Designing a Minibinder Against an ArsR Family Regulator

The target was a DNA-binding ArsR family transcriptional regulator from Leptospira meyeri.

Target sequence: MVKRNYSIDVVLHALSDPTRRQVIERLGNGPRSVSDLALPFSMAMPSFMQHLDILESSQLIYTEKVGRVRICYLNQNPFSVMENWLQVQKSQWETRLNQLDSFLLKTRGKI

Starting binder sequence: SPMSKLEKLFDKISDPKSFAKSKSFKKFLKILKNGDDKAADAAIDFLSERTGDDVDFKELKKDVKEAKEDDIDQVGKNFFKKVFSFESLIKKLS

The predicted pose of the binder on its target:
Amino acid sequence: MVKRNYSIDVVLHALSDPTRRQVIERLGNGPRSVSDLALPFSMAMPSFMQHLDILESSQLIYTEKVGRVRICYLNQNPFSVMENWLQVQKSQWETRLNQLDSFLLKTRGKI
Amino acid sequence: SPMSKLEKLFDKISDPKSFAKSKSFKKFLKILKNGDDKAADAAIDFLSERTGDDVDFKELKKDVKEAKEDDIDQVGKNFFKKVFSFESLIKKLS
Repeated sequence: MVKRNYSIDVVLHALSDPTRRQVIERLGNGPRSVSDLALPFSMAMPSFMQHLDILESSQLIYTEKVGRVRICYLNQNPFSVMENWLQVQKSQWETRLNQLDSFLLKTRGKI
Repeated sequence: SPMSKLEKLFDKISDPKSFAKSKSFKKFLKILKNGDDKAADAAIDFLSERTGDDVDFKELKKDVKEAKEDDIDQVGKNFFKKVFSFESLIKKLS
């Protein structure tokens, strides 16, 4: 059986860098070629490609070769992983606050 | 932008205003503001046992004591907004 293994750690690491966040932001406006994505950044192409490799391995983007041009696409799947993680955190806090209510009732009568 | 949408998604799902309005949490903030130190420390210990080191209740206590009574609800909203923030998620990776 294959597990659904979108690790929140992998996605968050990929988004921890300002360059990678800007790439994701620009892809929000539609697919773009690698060379077009690289234009705003003052770095060598091999360095820029390392950022794209991290984004692709995290599944935040995917790429396809269209003729001689490599096109980058935004992948929506990792946002579901982050949404699920947030729902778990929310549920844990709801539990903690319910338990706190019981604790405060006990301390109201006595510490 | 996708990053702005991500931040809005975090706020929408976490709904920090709802947690800050919780009756239990408001009682907790009143204890931090106006209660004795033993009561405040006991409540902090209770929550710290359940949250671990990721949540800074010492900072929360300081913010609550420095705030005017009318501003305590905003302190609570800011606390949960930080707890569910994208920055907190990134920090866990460090």

All structures and changes in binding described here came from computation, not experiment.

Candidate 1. With F80Y and F86M, the binder was predicted to fall below the starting design, which remained the baseline. F80, in helix 6, had rested against target W93, and F86, in helix 7, against target L12 and L15. The candidate could not be placed reliably on the target, so its contacts offered no explanation.

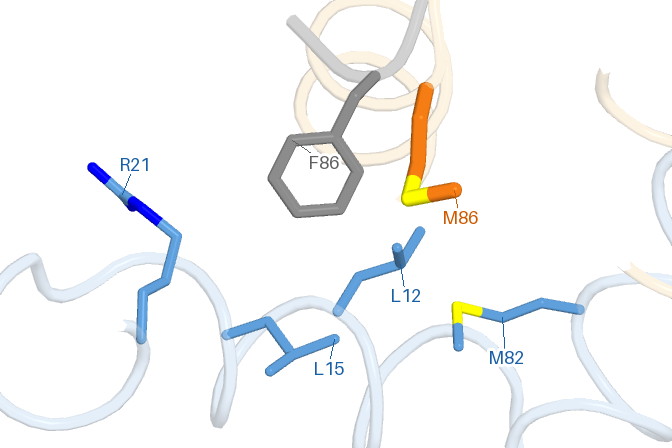
F86M near target L12, L15, R21 and M82, overlaid on the earlier pose, with the old side chain gray, the new one orange and target residues blue. Only one of the repeated predictions is pictured each time, with dashes for its possible hydrogen bonds; the text follows the consensus of the predictions, so the two can differ.

Candidate 2. The L9I and F19L substitutions were predicted to help binding, and both entered the baseline. In helix 1, L9 had only grazed target F79, whereas I9 lay against target E83. In helix 2, the smaller L19 kept target K90 and W93 but gave up E94 and L97. A large ring at position 19 thus seemed dispensable, although neither substitution could be credited alone.

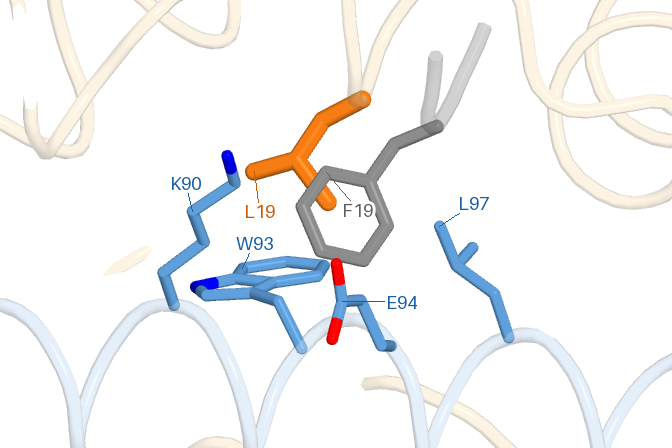
F19L beside target K90, W93, E94 and L97.

Candidate 3. When T51W and V55Y were modeled, the complex was destabilized, and the pair was discarded. Binder position 51, in helix 4, still touched target W93 and R96, and loop position 55 still touched target W93. The rings found no new partners, and binder R50 lost its backbone hydrogen bond with target R96, suggesting crowding.

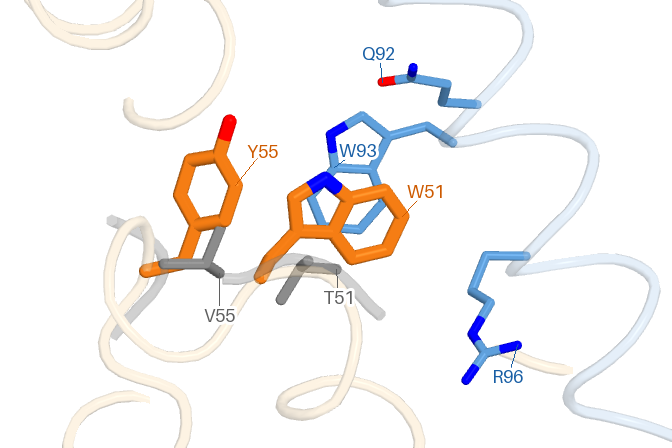
T51W and V55Y beside target Q92, W93 and R96.

Candidate 4. For binding to the target, F10I with L93A was predicted to be beneficial, and this became the baseline. In helix 1, I10 kept target L86 but released M82. In helix 7, A93 kept target I8, D9 and W85, while contact with target L12 passed to binder L89. The smaller side chains may together have let the helices settle more comfortably.

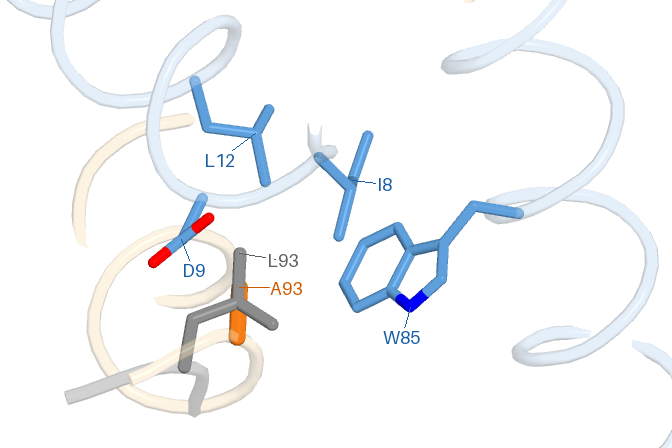
L93A beside target I8, D9, L12 and W85.

Candidate 5. The complex bearing S24I and F84Y was predicted to be looser than the baseline, so neither was kept. In helix 3, S24 had hydrogen-bonded to the backbone of target L97. Isoleucine reached target N98 and D101 but had no hydroxyl for that bond, a possible cost. In helix 6, Y84 met target Q89 and W93 as phenylalanine had.

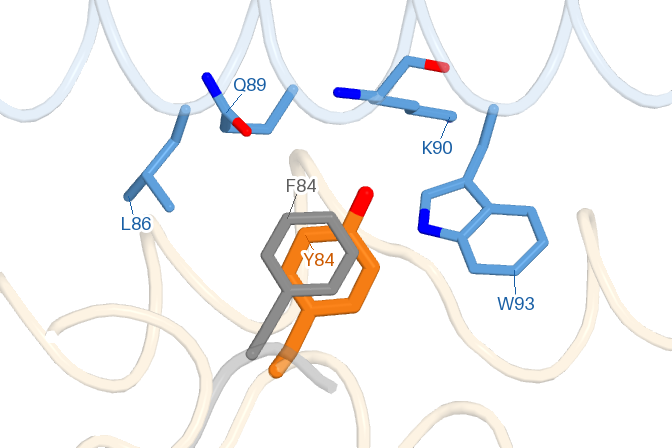
F84Y beside target L86, Q89, K90 and W93.

Candidate 6. Modeling placed F86V with K92Y below the baseline, which stood. In helix 7, Y92 kept target W85, lost Q89 and removed a positive charge near target R96. Valine, however, held none of the contacts that binder F86 had made with target L12, L15 and R21. Losing the ring may have outweighed any relief from repulsion.

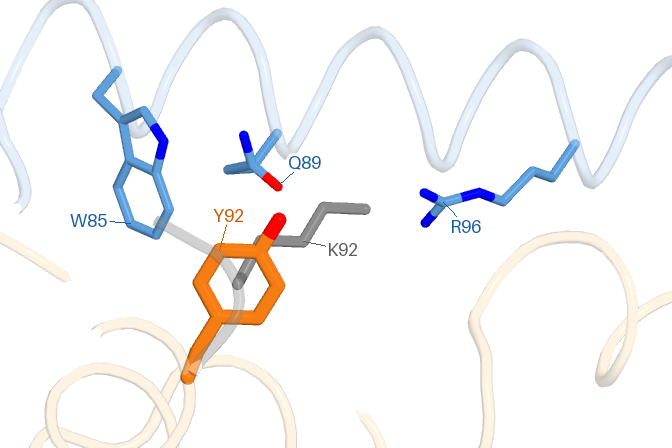
K92Y beside target W85, Q89 and R96.

Candidate 7. The F80D substitution was predicted to hurt binding severely and was rejected. Aspartate made no lasting contact where phenylalanine had met target W93, and binder S24 and F86 also lost interactions. A small charged group was probably a poor replacement for a nonpolar ring beside the tryptophan.

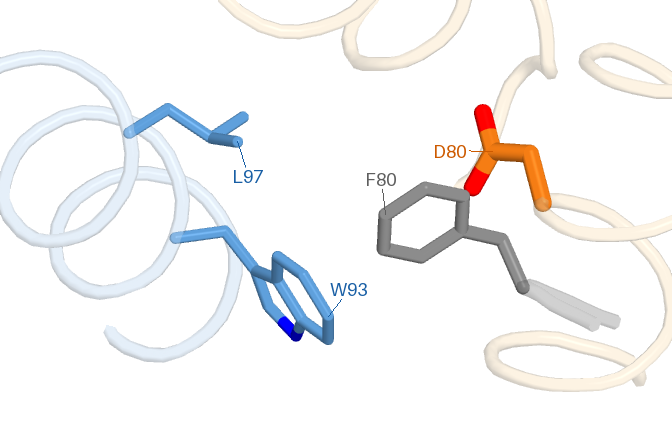
F80D near target W93 and L97.

Candidate 8. Modeling L89T with A93R destabilized the complex, leaving the baseline unchanged. In helix 7, R93 formed a salt bridge with target D9 and touched L12, but lost I8 and W85. T89 retained target L12 and W85 while losing L86. The salt bridge apparently did not repay the reduced nonpolar contact.

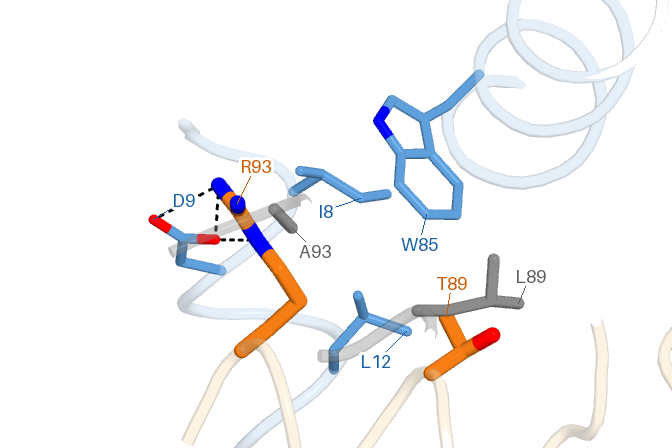
A93R and L89T beside target I8, D9, L12 and W85.

Candidate 9. I13S was predicted to be highly beneficial for binding and joined the baseline. At this helix 1 position, isoleucine had touched target L86 and Q87, whereas serine touched E83 and L86. Further along the helix, binder M3 gained contact with target R21, and the terminal S1 hydrogen-bonded to target E25. Less bulk may have seated the helix better, although these contacts did not fully explain so large a gain.

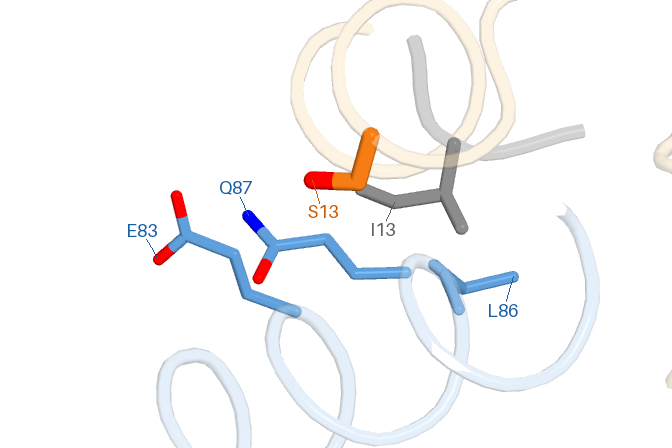
I13S beside target E83, L86 and Q87.

Candidate 10. The complex bearing V83W was predicted to be about as tight as the baseline, which was retained. In helix 6, tryptophan touched only target W93, as valine had, while binder V55 lost contact with that residue. The extra bulk seemed tolerated but unproductive.

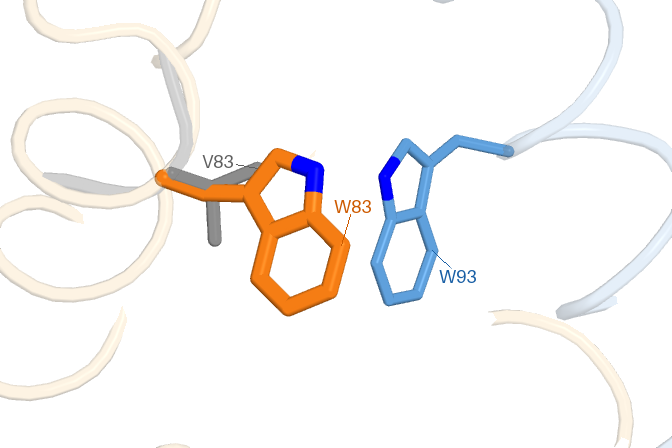
V83W beside target W93.

Candidate 11. Prediction placed D15Y level with the baseline, and it was not adopted. In the loop after helix 1, D15 had formed a salt bridge with target K90. Tyrosine lay across target L86, Q87 and K90 instead, while binder P2 lost target I24, E25 and G28. Gains and losses may have canceled.

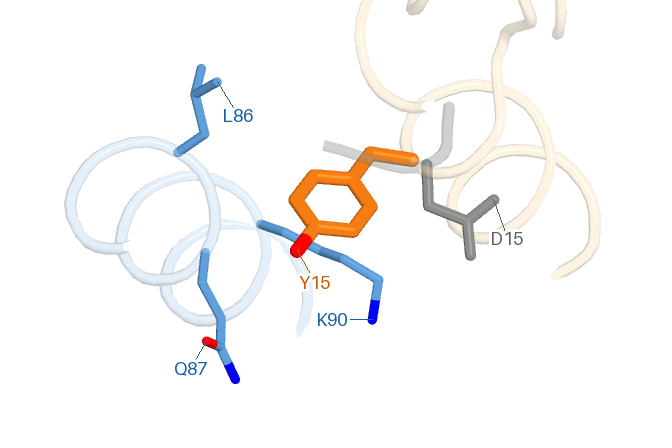
D15Y beside target L86, Q87 and K90.

Candidate 12. The I9N and I90V substitutions were expected to hurt binding and were set aside. N9 hydrogen-bonded to target K90 but gave up isoleucine's contacts with target F79 and E83. In helix 7, V90 touched target L12 and H13 in place of S16. A polar amide may have suited position 9 poorly, though the pairing left this uncertain.

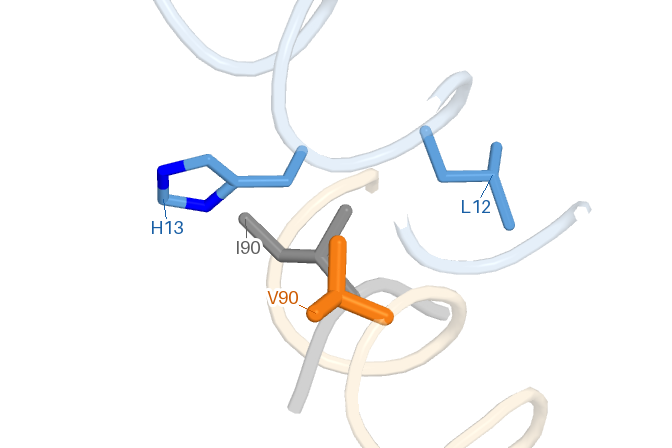
I90V beside target L12 and H13.

Candidate 13. When F28W and F84I were modeled, the complex was strongly destabilized, and both were dropped. In helix 3, W28 touched target L100 as before. Binder F84 had spanned target L86, Q89 and W93, but isoleucine reached only Q89. That shorter reach was a plausible cause, although a penalty from the larger W28 could not be excluded.

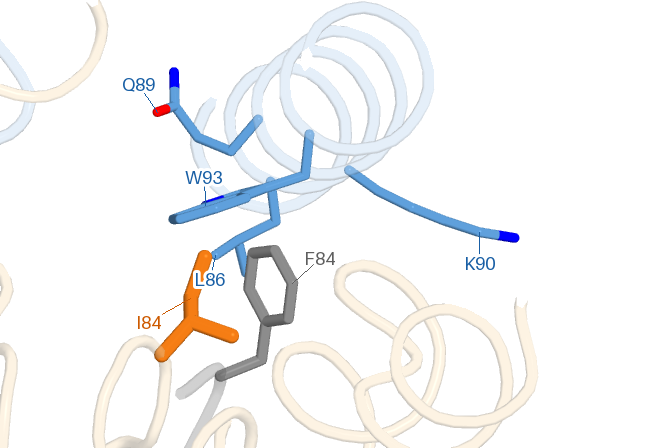
F84I near target L86, Q89, K90 and W93.

Candidate 14. For binding, S14A with R50N was predicted to be detrimental, and the baseline stayed. A14, in helix 1, firmed up a faint contact with target L86. N50, in helix 4, preserved both the contact and the backbone hydrogen bond with target R96. These small differences did not account for the result.

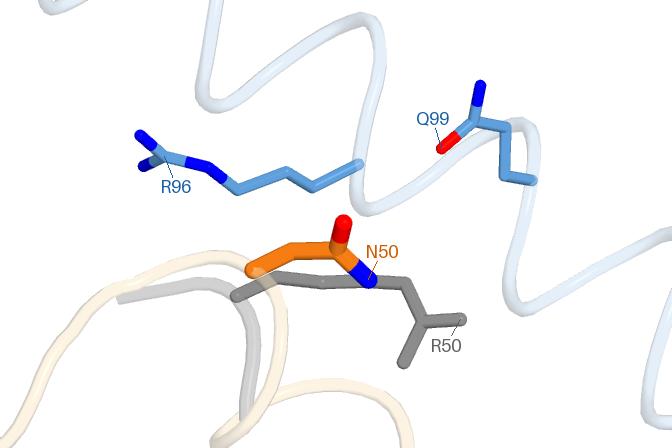
R50N near target R96 and Q99.

Candidate 15. The complex bearing F86R was predicted to be far looser than the baseline, and the substitution was rejected. Phenylalanine had lain against target L15 and R21. Arginine lost both contacts and brought a positive charge close to target R21. Repulsion probably compounded the loss of the ring, which none of the methionine, valine or arginine candidates had replaced successfully.

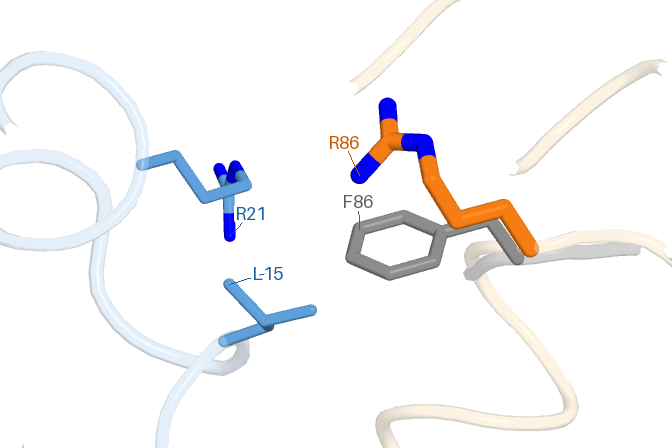
F86R near target L15 and R21.

Candidate 16. P2S fell below the baseline in the predictions and was not kept. At the start of helix 1, proline had nestled among target I24, E25, G28, L74 and F79. Serine held none of these, and binder S1 and K5 lost their hydrogen bonds to target E25 and Q76. Proline's rigid, nonpolar ring probably anchored this end.

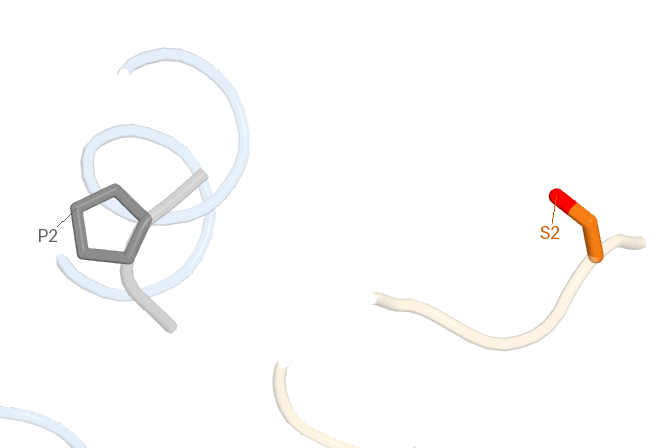
P2S, with no target residue close enough to be drawn.

Candidate 17. The I9L substitution was predicted to be neutral for binding, so isoleucine stayed. Leucine touched the same target residues, F79 and E83. Either aliphatic side chain seemed adequate here, hinting that the gain in candidate 2 owed more to F19L, although the surrounding sequence had since changed.

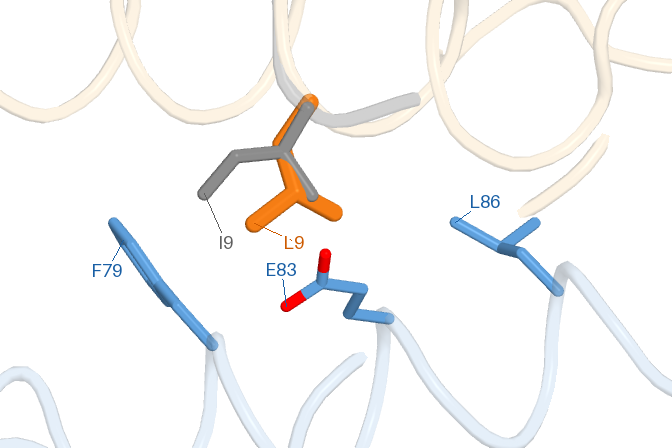
I9L near target F79, E83 and L86.

Candidate 18. When F25L and L89Q were modeled, the complex was markedly destabilized, and neither was adopted. In helix 3, L25 still touched target L97. In helix 7, Q89 kept target W85 but lost L12. As with threonine earlier, a polar residue may have suited this nonpolar patch poorly, but neither was tested alone.

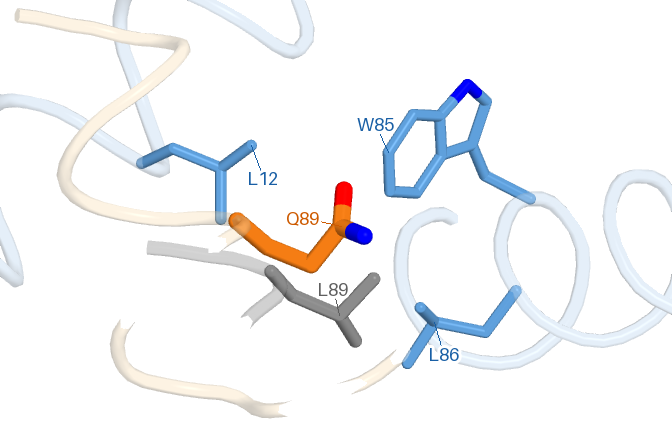
L89Q near target L12, W85 and L86.

The best design was candidate 9, carrying L9I, F10I, I13S, F19L and L93A. It had a confidently modeled interface and was predicted to bind far better than the starting design.

Final binder sequence: SPMSKLEKIIDKSSDPKSLAKSKSFKKFLKILKNGDDKAADAAIDFLSERTGDDVDFKELKKDVKEAKEDDIDQVGKNFFKKVFSFESLIKKAS

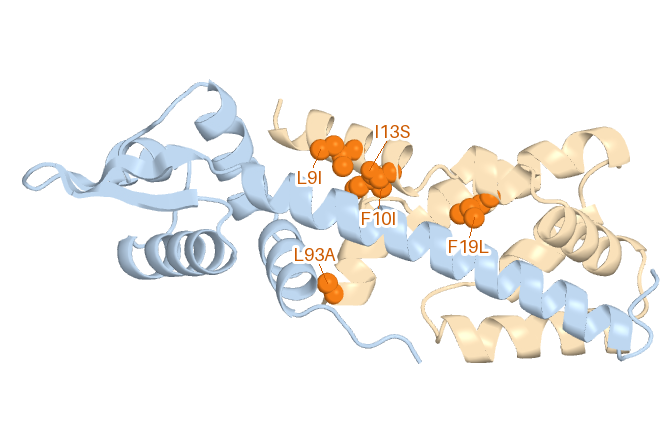
The final complex, with the target pale blue, the binder pale orange and the side chains that differ from the start as orange spheres.

Overall, the predictions favored a largely nonpolar interface without excess bulk. Target W93 was its hub, surrounded by binder L19, T51, V55, F57, F79, F80, V83 and F84. Nearby, binder F25, F28, I31, F46 and L47 covered target L97, L100, F103 and L104. Single substitutions gave the clearest support for phenylalanine at binder positions 80 and 86, proline at 2, a small serine at 13 and either isoleucine or leucine at 9.

Paired substitutions suggested, less firmly, keeping phenylalanine at binder position 84, leucine at 89 and the hydrogen-bonding serine at 24, with smaller nonpolar residues at 10, 19 and 93. The predictions argued against charge at binder positions 80 and 86, especially a positive one facing target R21, and against giving up nonpolar contact for a new salt bridge or hydrogen bond. Additional rings around target W93 brought no predicted benefit.